# Substitutions in a minibinder against a possible GatB/Yqey domain

The target is a possible GatB/Yqey domain from Prochlorococcus.

Target sequence: MRMLLGATTAMALLITSAAAANEINLQIKNASKQLAVSIRAFATGTSAASECLVKSGQLSERIAKETLPLSLLEVGISPEVLDNPQVIKAASILSPTLNSDCTSTKMSIEAINRLIKDEL

Starting binder sequence: MLEFLIKSVKNVVKFFKEILKIINKFGEEEKKKLIKQVAEDLKKDSVFSGSVEETEEFLEVAAKKDEKSAERALNYVLGKLV

Predicted structure:
Amino acid sequence: MRMLLGATTAMALLITSAAAANEINLQIKNASKQLAVSIRAFATGTSAASECLVKSGQLSERIAKETLPLSLLEVGISPEVLDNPQVIKAASILSPTLNSDCTSTKMSIEAINRLIKDEL
Amino acid sequence: MLEFLIKSVKNVVKFFKEILKIINKFGEEEKKKLIKQVAEDLKKDSVFSGSVEETEEFLEVAAKKDEKSAERALNYVLGKLV
């Protein structure tokens, strides 16, 4: 009897350990995905602001092209993210919604959240 | 736009901390596997400037320090935006 109870307990522990390990792997994968989304969102916002400043004549296209990648490098973000088709598309959607100061958007918070969810 | 950028930076810090918190629940052997997985996933998204190996080293150092020290290092780098 004691050996049968020990075997049943050991089997239950093995099953629950596998389920816990799978759950943790999903949590870390989701956190890594959300980190990447957040970095793409930052690149999107920076790119959209730069585009807004260029189109409004507040910044030369040459200076913008030179300084935008450097601003990402300063924070450790790869400038290759600027070539990501998702970032390019999202920035093209966001940029025309910016006010003349290029620092605020006409989009509601809900619209911004949808942009991030759907495009990034 | 400034508010959008600030929120994006806060989310970067938030999810980076979440990754470290998860990784630090494990012993060294499994921690190393998870760090490699995160580094590879982040490289596929082209979101860090370094190689996979450099990203692994950064995460390994950050995971060995207490959470506050790792957060301060990340906040210092990101704080150069403002």

Every structure here, like every gain, loss or tie, is computed rather than measured.

## 1. Ser8Leu + Val12Phe + Asp45Gln

This variant ranks far worse than the starting design, our first incumbent. On binder helix 1, Ser8 lies against target Ala41 and Phe42, and Val12 against Leu35, Ser38 and Ile39. On helix 2, Asp45 forms a salt bridge with target Arg40. Bulkier side chains may crowd the helix 1 face, but the variant cannot be placed reliably, and no single substitution can be blamed.

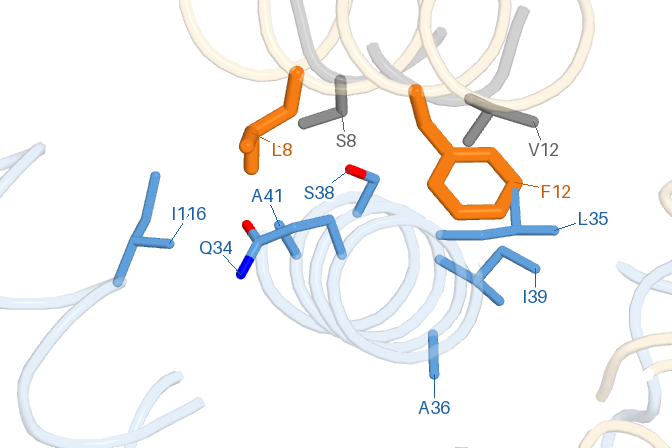
Val12Phe and Ser8Leu laid onto the incumbent's pose, with old side chains gray, new ones orange, and target residues, including Leu35, Ser38 and Ala41, blue. Throughout, dashed lines are the polar contacts of just the one model drawn; some don't hold up in repeat predictions, and the text doesn't count them.

## 2. Val9Ile + Phe15Leu + Val77Met

Together these give a predicted loss. In the incumbent, Val9 touches target Phe42, Phe15 covers target Gln34 and Leu35, and Val77 on helix 4 meets target Val75. The variant has no dependable pose. All three positions stay hydrophobic, which suggests that shape also matters.

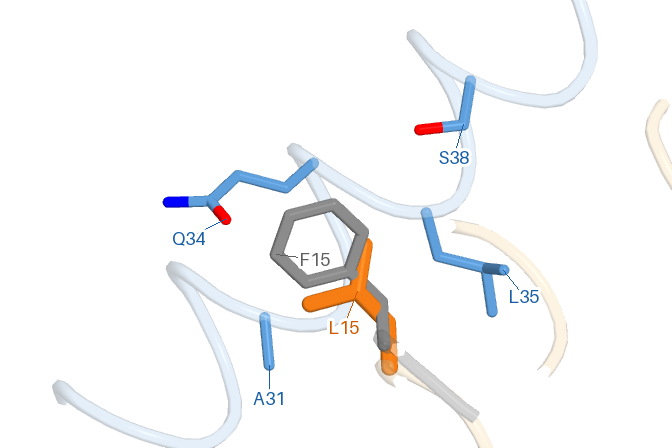
Phe15Leu beside target Ala31, Gln34, Leu35 and Ser38.

## 3. Phe15Thr + Leu78Phe

The pair is predicted to be harmful. Threonine is probably too small to replace the binder's ring over target Gln34 and Leu35, while phenylalanine adds bulk where binder Leu78 meets target Val75. Either could be responsible, and the new contacts are uncertain.

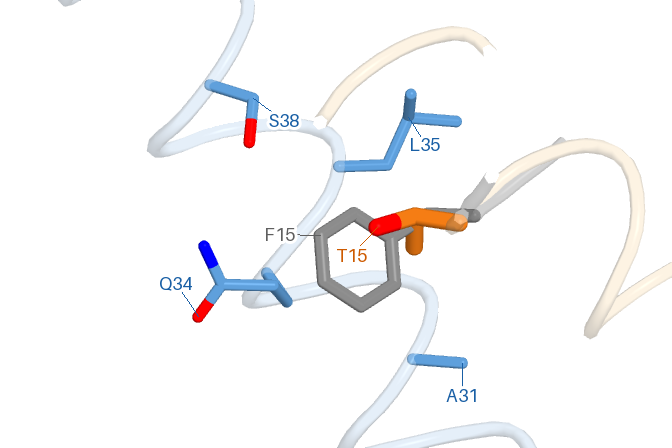
Phe15Thr with target Gln34 and Leu35 nearby.

## 4. Asn11Ser + Val38Asn + Asp41Tyr

Predicted affinity is much lower. Binder Asn11 only grazes target Ser38, but on helix 2, Val38 rests on target Ile28 and Asp41 pairs with target Lys29. A polar amide facing isoleucine is a plausible cost, though there is no trustworthy pose to check.

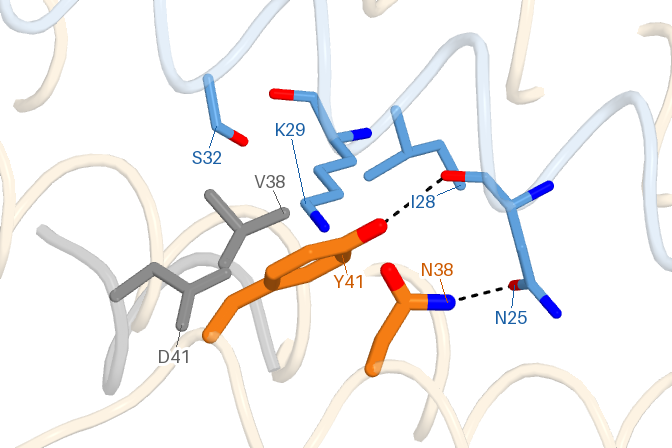
Asp41Tyr and Val38Asn opposite target Asn25, Ile28, Lys29 and Ser32.

## 5. Ile19Val + Phe26Ile

The result is a large predicted loss. The incumbent's Ile19 reaches target Ala31 and Leu35, and its Phe26, in the loop after helix 1, covers target Ile24. Both replacements are smaller and may leave this nonpolar strip underfilled, although the variant's placement is unresolved.

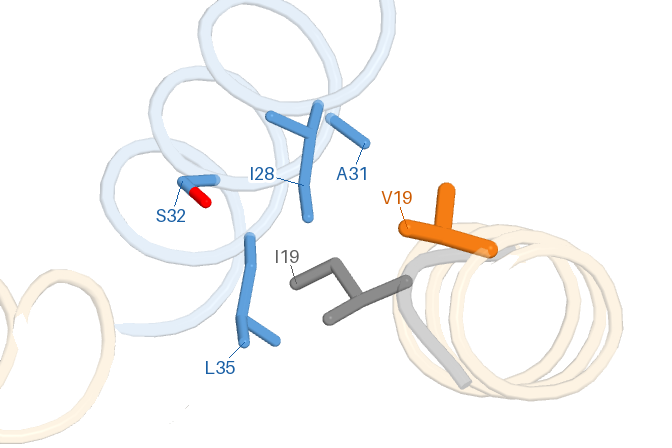
Ile19Val laid onto the incumbent's pose, near target Ile28, Ala31, Ser32 and Leu35.

## 6. Leu34Phe

Leu34Phe ranks worse. The leucine on binder helix 2 contacts target Ile28, and the ring keeps that contact while adding Asn25. The contacts do not explain the loss, but they show that touching more residues need not help.

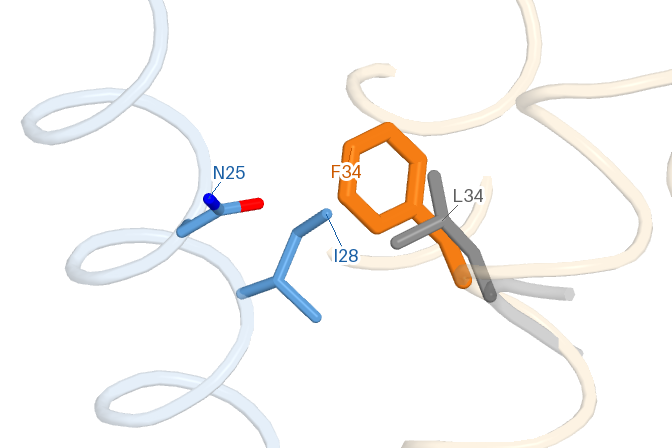
Leu34Phe next to target Asn25 and Ile28.

## 7. Asp41Gln

This substitution is predicted to be harmless but no better, so the start remains the incumbent. The binder gives up its salt bridge to target Lys29, and glutamine lies against Ser32 and Lys33 instead. The new packing may offset the lost charge pair, or that pair may be worth little.

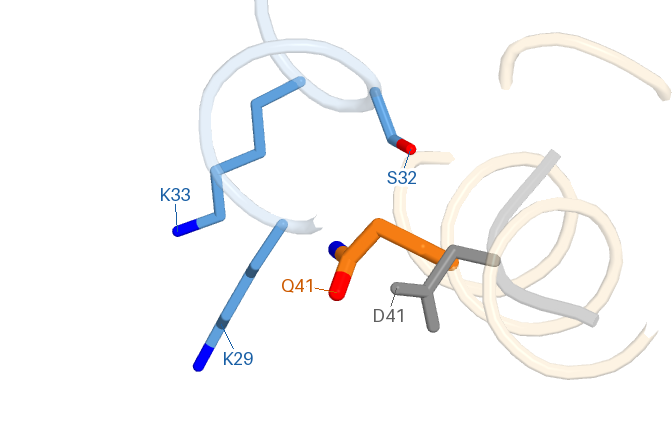
Asp41Gln among target Lys29, Ser32 and Lys33.

## 8. Val9Leu

Val9Leu brings a large predicted gain and becomes the incumbent. Valine on binder helix 1 touches only target Phe42, whereas leucine spans Phe42 and Val75. Its extra reach probably fills a hydrophobic gap between two target helices. Elsewhere, binder Leu5 picks up target Thr46 and binder Phe16 picks up Leu35, while binder Phe4 and Val12 lose target Ile116 and Leu35, respectively.

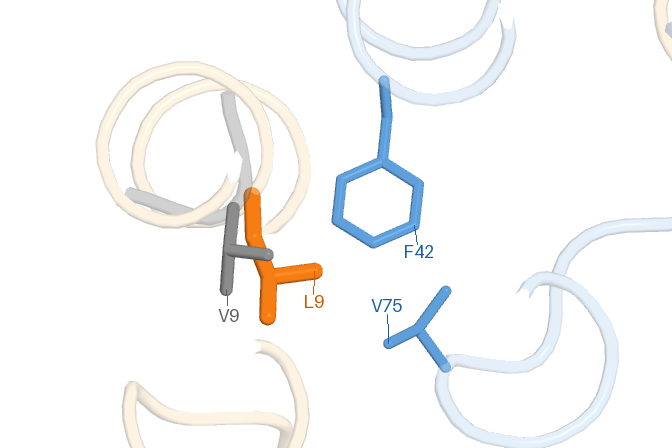
Val9Leu with target Phe42 and Val75.

## 9. Asp41Glu + Asp45Arg

Against the Leu9 incumbent, predicted affinity is lower. Binder Glu41 still touches target Ser32 but loses the Lys29 salt bridge. Binder Arg45 keeps target Ala36 and adds Lys33, but lacks the aspartate's backbone hydrogen bonds to target Arg40 and Asn84. Either loss of polar contacts could matter.

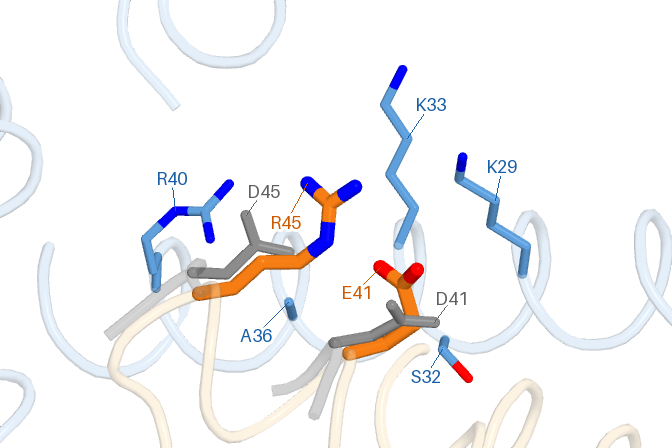
Asp45Arg and Asp41Glu along target Lys29, Ser32, Lys33, Ala36 and Arg40.

## 10. Glu18Gln + Asp41Ile + Ser69Asn

This combination ranks worse. Binder Ile41 lies against target Lys29, Ser32 and Lys33 but cannot form a salt bridge. Binder Gln18 nearly loses target Ala31, and Asn69 on helix 4 loses the serine's faint contact with target Glu74 and Val75. Isoleucine may suit its polar neighbors poorly, though its effect is not isolated.

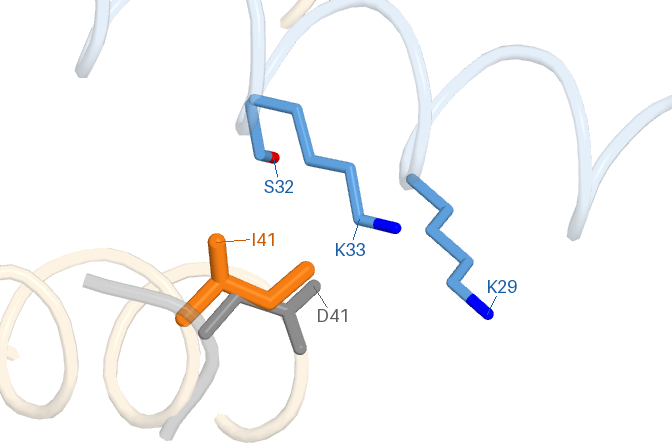
Asp41Ile facing target Lys29, Ser32 and Lys33.

## 11. Leu5His + Ala73Gly

These two are predicted to be very harmful. Binder His5 retains the leucine's contacts with target Phe42, Gly45 and Thr46 and adds hydrogen bonds to Thr46. On helix 4, Gly73 lacks the methyl group that meets target Phe42 and Ser71. Burying a polar ring, losing that methyl or loosening the helix could each outweigh the new bonds.

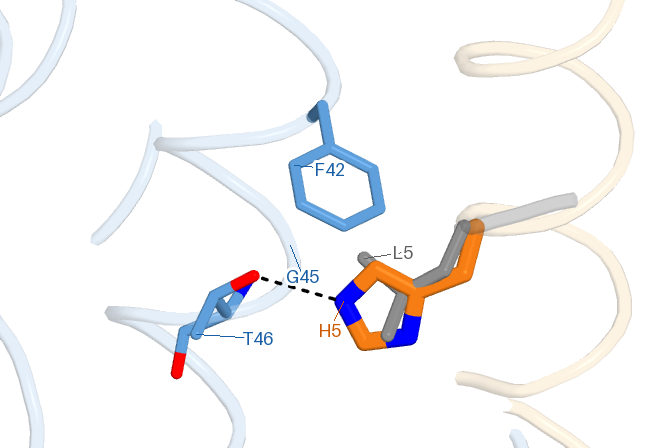
Leu5His against target Phe42, Gly45 and Thr46.

## 12. Asp41Glu

On its own, Asp41Glu gives a predicted loss. The longer binder side chain lies along target Lys29, Ser32 and Lys33 without making the salt bridge. Since glutamine drops that bridge harmlessly in variant 7, albeit before Leu9, the missing bridge is an incomplete explanation. This substitution could account for variant 9 without any harm from Arg45.

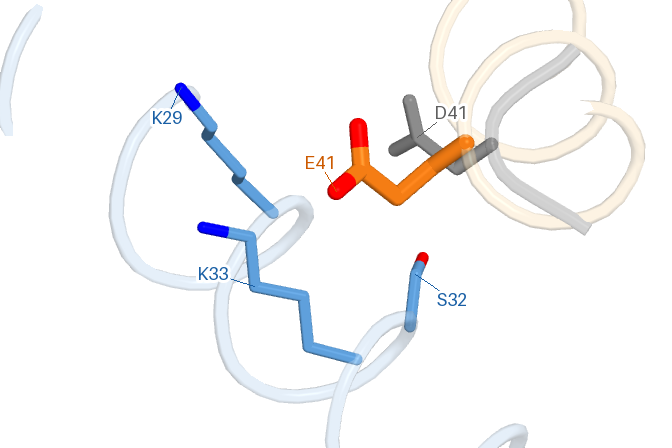
Asp41Glu beside target Lys29, Ser32 and Lys33.

## 13. Leu2Ile + Leu5Gln + Ala73Ser

Predicted affinity is lower for this trio. Binder Ile2 preserves the backbone hydrogen bond with target Thr103, and Gln5 keeps the leucine's neighbors while bonding to target Thr46. Binder Ser73 loses steady contact with target Phe42 and Ser71. As in variant 11, this patch seems to prefer nonpolar partners, but positions 5 and 73 again change together.

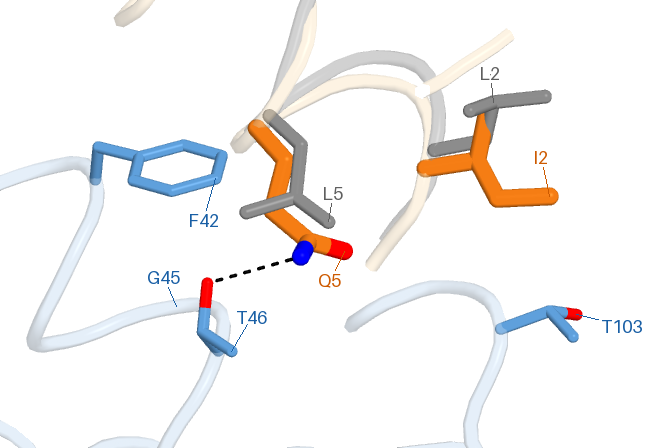
Leu5Gln and Leu2Ile near target Phe42, Gly45, Thr46 and Thr103.

## 14. Asp45Arg + Ser46Gly + Leu74Tyr

This variant ranks far better, and all three substitutions join Leu9 in the incumbent. Binder Arg45 adds target Lys33 while keeping Ala36 and the backbone hydrogen bond to Arg40. The backbone bond to target Asn84 now comes from Gly46, in the loop where serine makes only glancing contact. Glycine's flexibility may let this loop settle closer, since binder Val47 also gains target Val81. On helix 4, Tyr74 brushes target Cys102 and Thr103, where leucine has no steady contact. The credit belongs to the set.

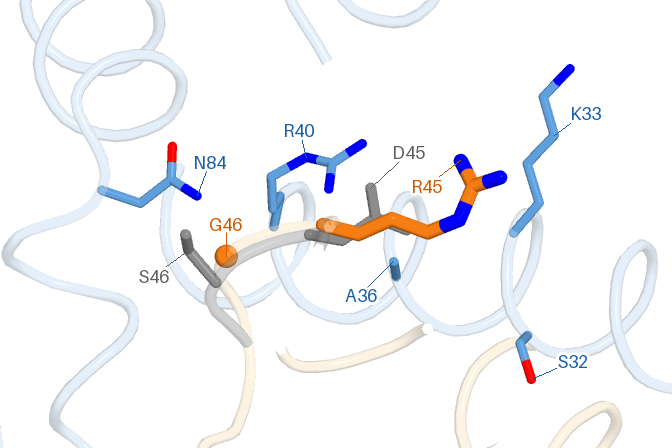
Asp45Arg and Ser46Gly with target Lys33, Ala36, Arg40 and Asn84.

## 15. Ser8Gln + Phe16Ala

The pair is predicted to be helpful and is carried forward. Binder Gln8 touches target Ala41 and Phe42 just as serine does, while Ala16 gives up most of the ring's contact with target Leu35. Meanwhile, binder Val12 and Phe58 regain target Leu35 and Ile39, respectively. Removing the ring may let its neighbors seat better, though neither substitution is tested alone.

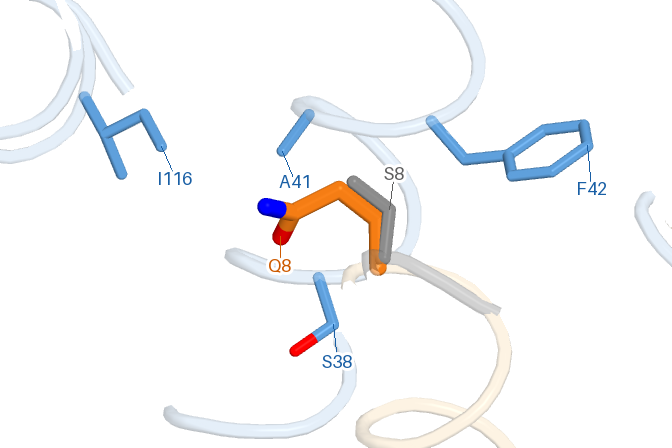
Ser8Gln near target Ser38, Ala41, Phe42 and Ile116.

## 16. Phe15Tyr + Asp41Glu + Arg45Gln

Predicted affinity is essentially unchanged, so the incumbent stays. Binder Tyr15 keeps target Gln34 and Leu35. Binder Gln45 trades target Lys33 for added hydrogen bonds to Arg40 and Asn84, and Glu41 touches target Lys33 as well as Ser32. Glutamate may cost less in this background, where Asp41 already lacks its salt bridge, or the effects may cancel.

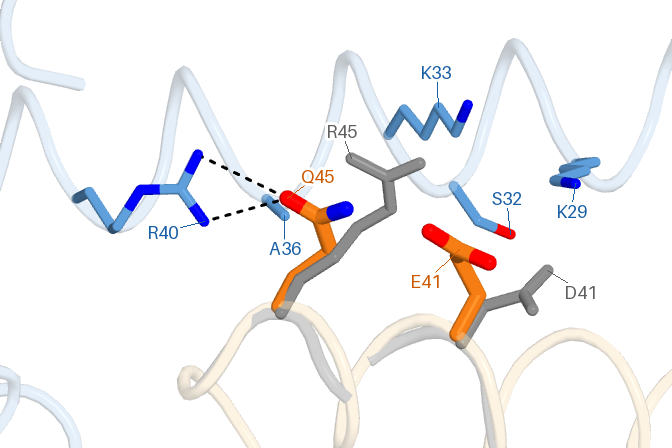
Arg45Gln and Asp41Glu opposite target Ser32, Lys33, Ala36 and Arg40.

## The best design and what the predictions favor

Variant 15 is the best overall and ranks far better than the start. It carries Ser8Gln + Val9Leu + Phe16Ala + Asp45Arg + Ser46Gly + Leu74Tyr.

Final binder sequence: MLEFLIKQLKNVVKFAKEILKIINKFGEEEKKKLIKQVAEDLKKRGVFSGSVEETEEFLEVAAKKDEKSAERAYNYVLGKLV

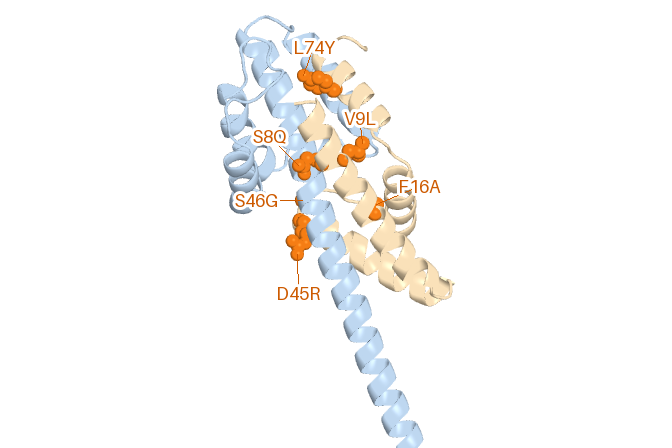
The whole final complex, with the target pale blue, the binder pale orange and side chains that differ from the start as orange spheres.

The predictions favor a fitted nonpolar cluster around target Phe42, made of binder Leu5, Ala73 and especially Leu9, the only gain traced to a single substitution. Along the target stretch from Ile24 to Ile39, they favor keeping binder Val12, an aromatic ring at 15, Ile19, Phe26 and Leu34, although most of that evidence comes from combined substitutions.

Near target Arg40 and Asn84, they favor arginine or glutamine at binder position 45 followed by glycine, both scored only alongside Tyr74. Binder Gln8 and Ala16 are favored as a pair, and nothing tried improves on Asp41, though glutamine ties with it in the starting design. The changes to avoid are those seen in the predicted losses: polar residues at binder position 5 combined with loss of Ala73, aromatic bulk at 12 or 34, and smaller side chains at 15, 19 and 26.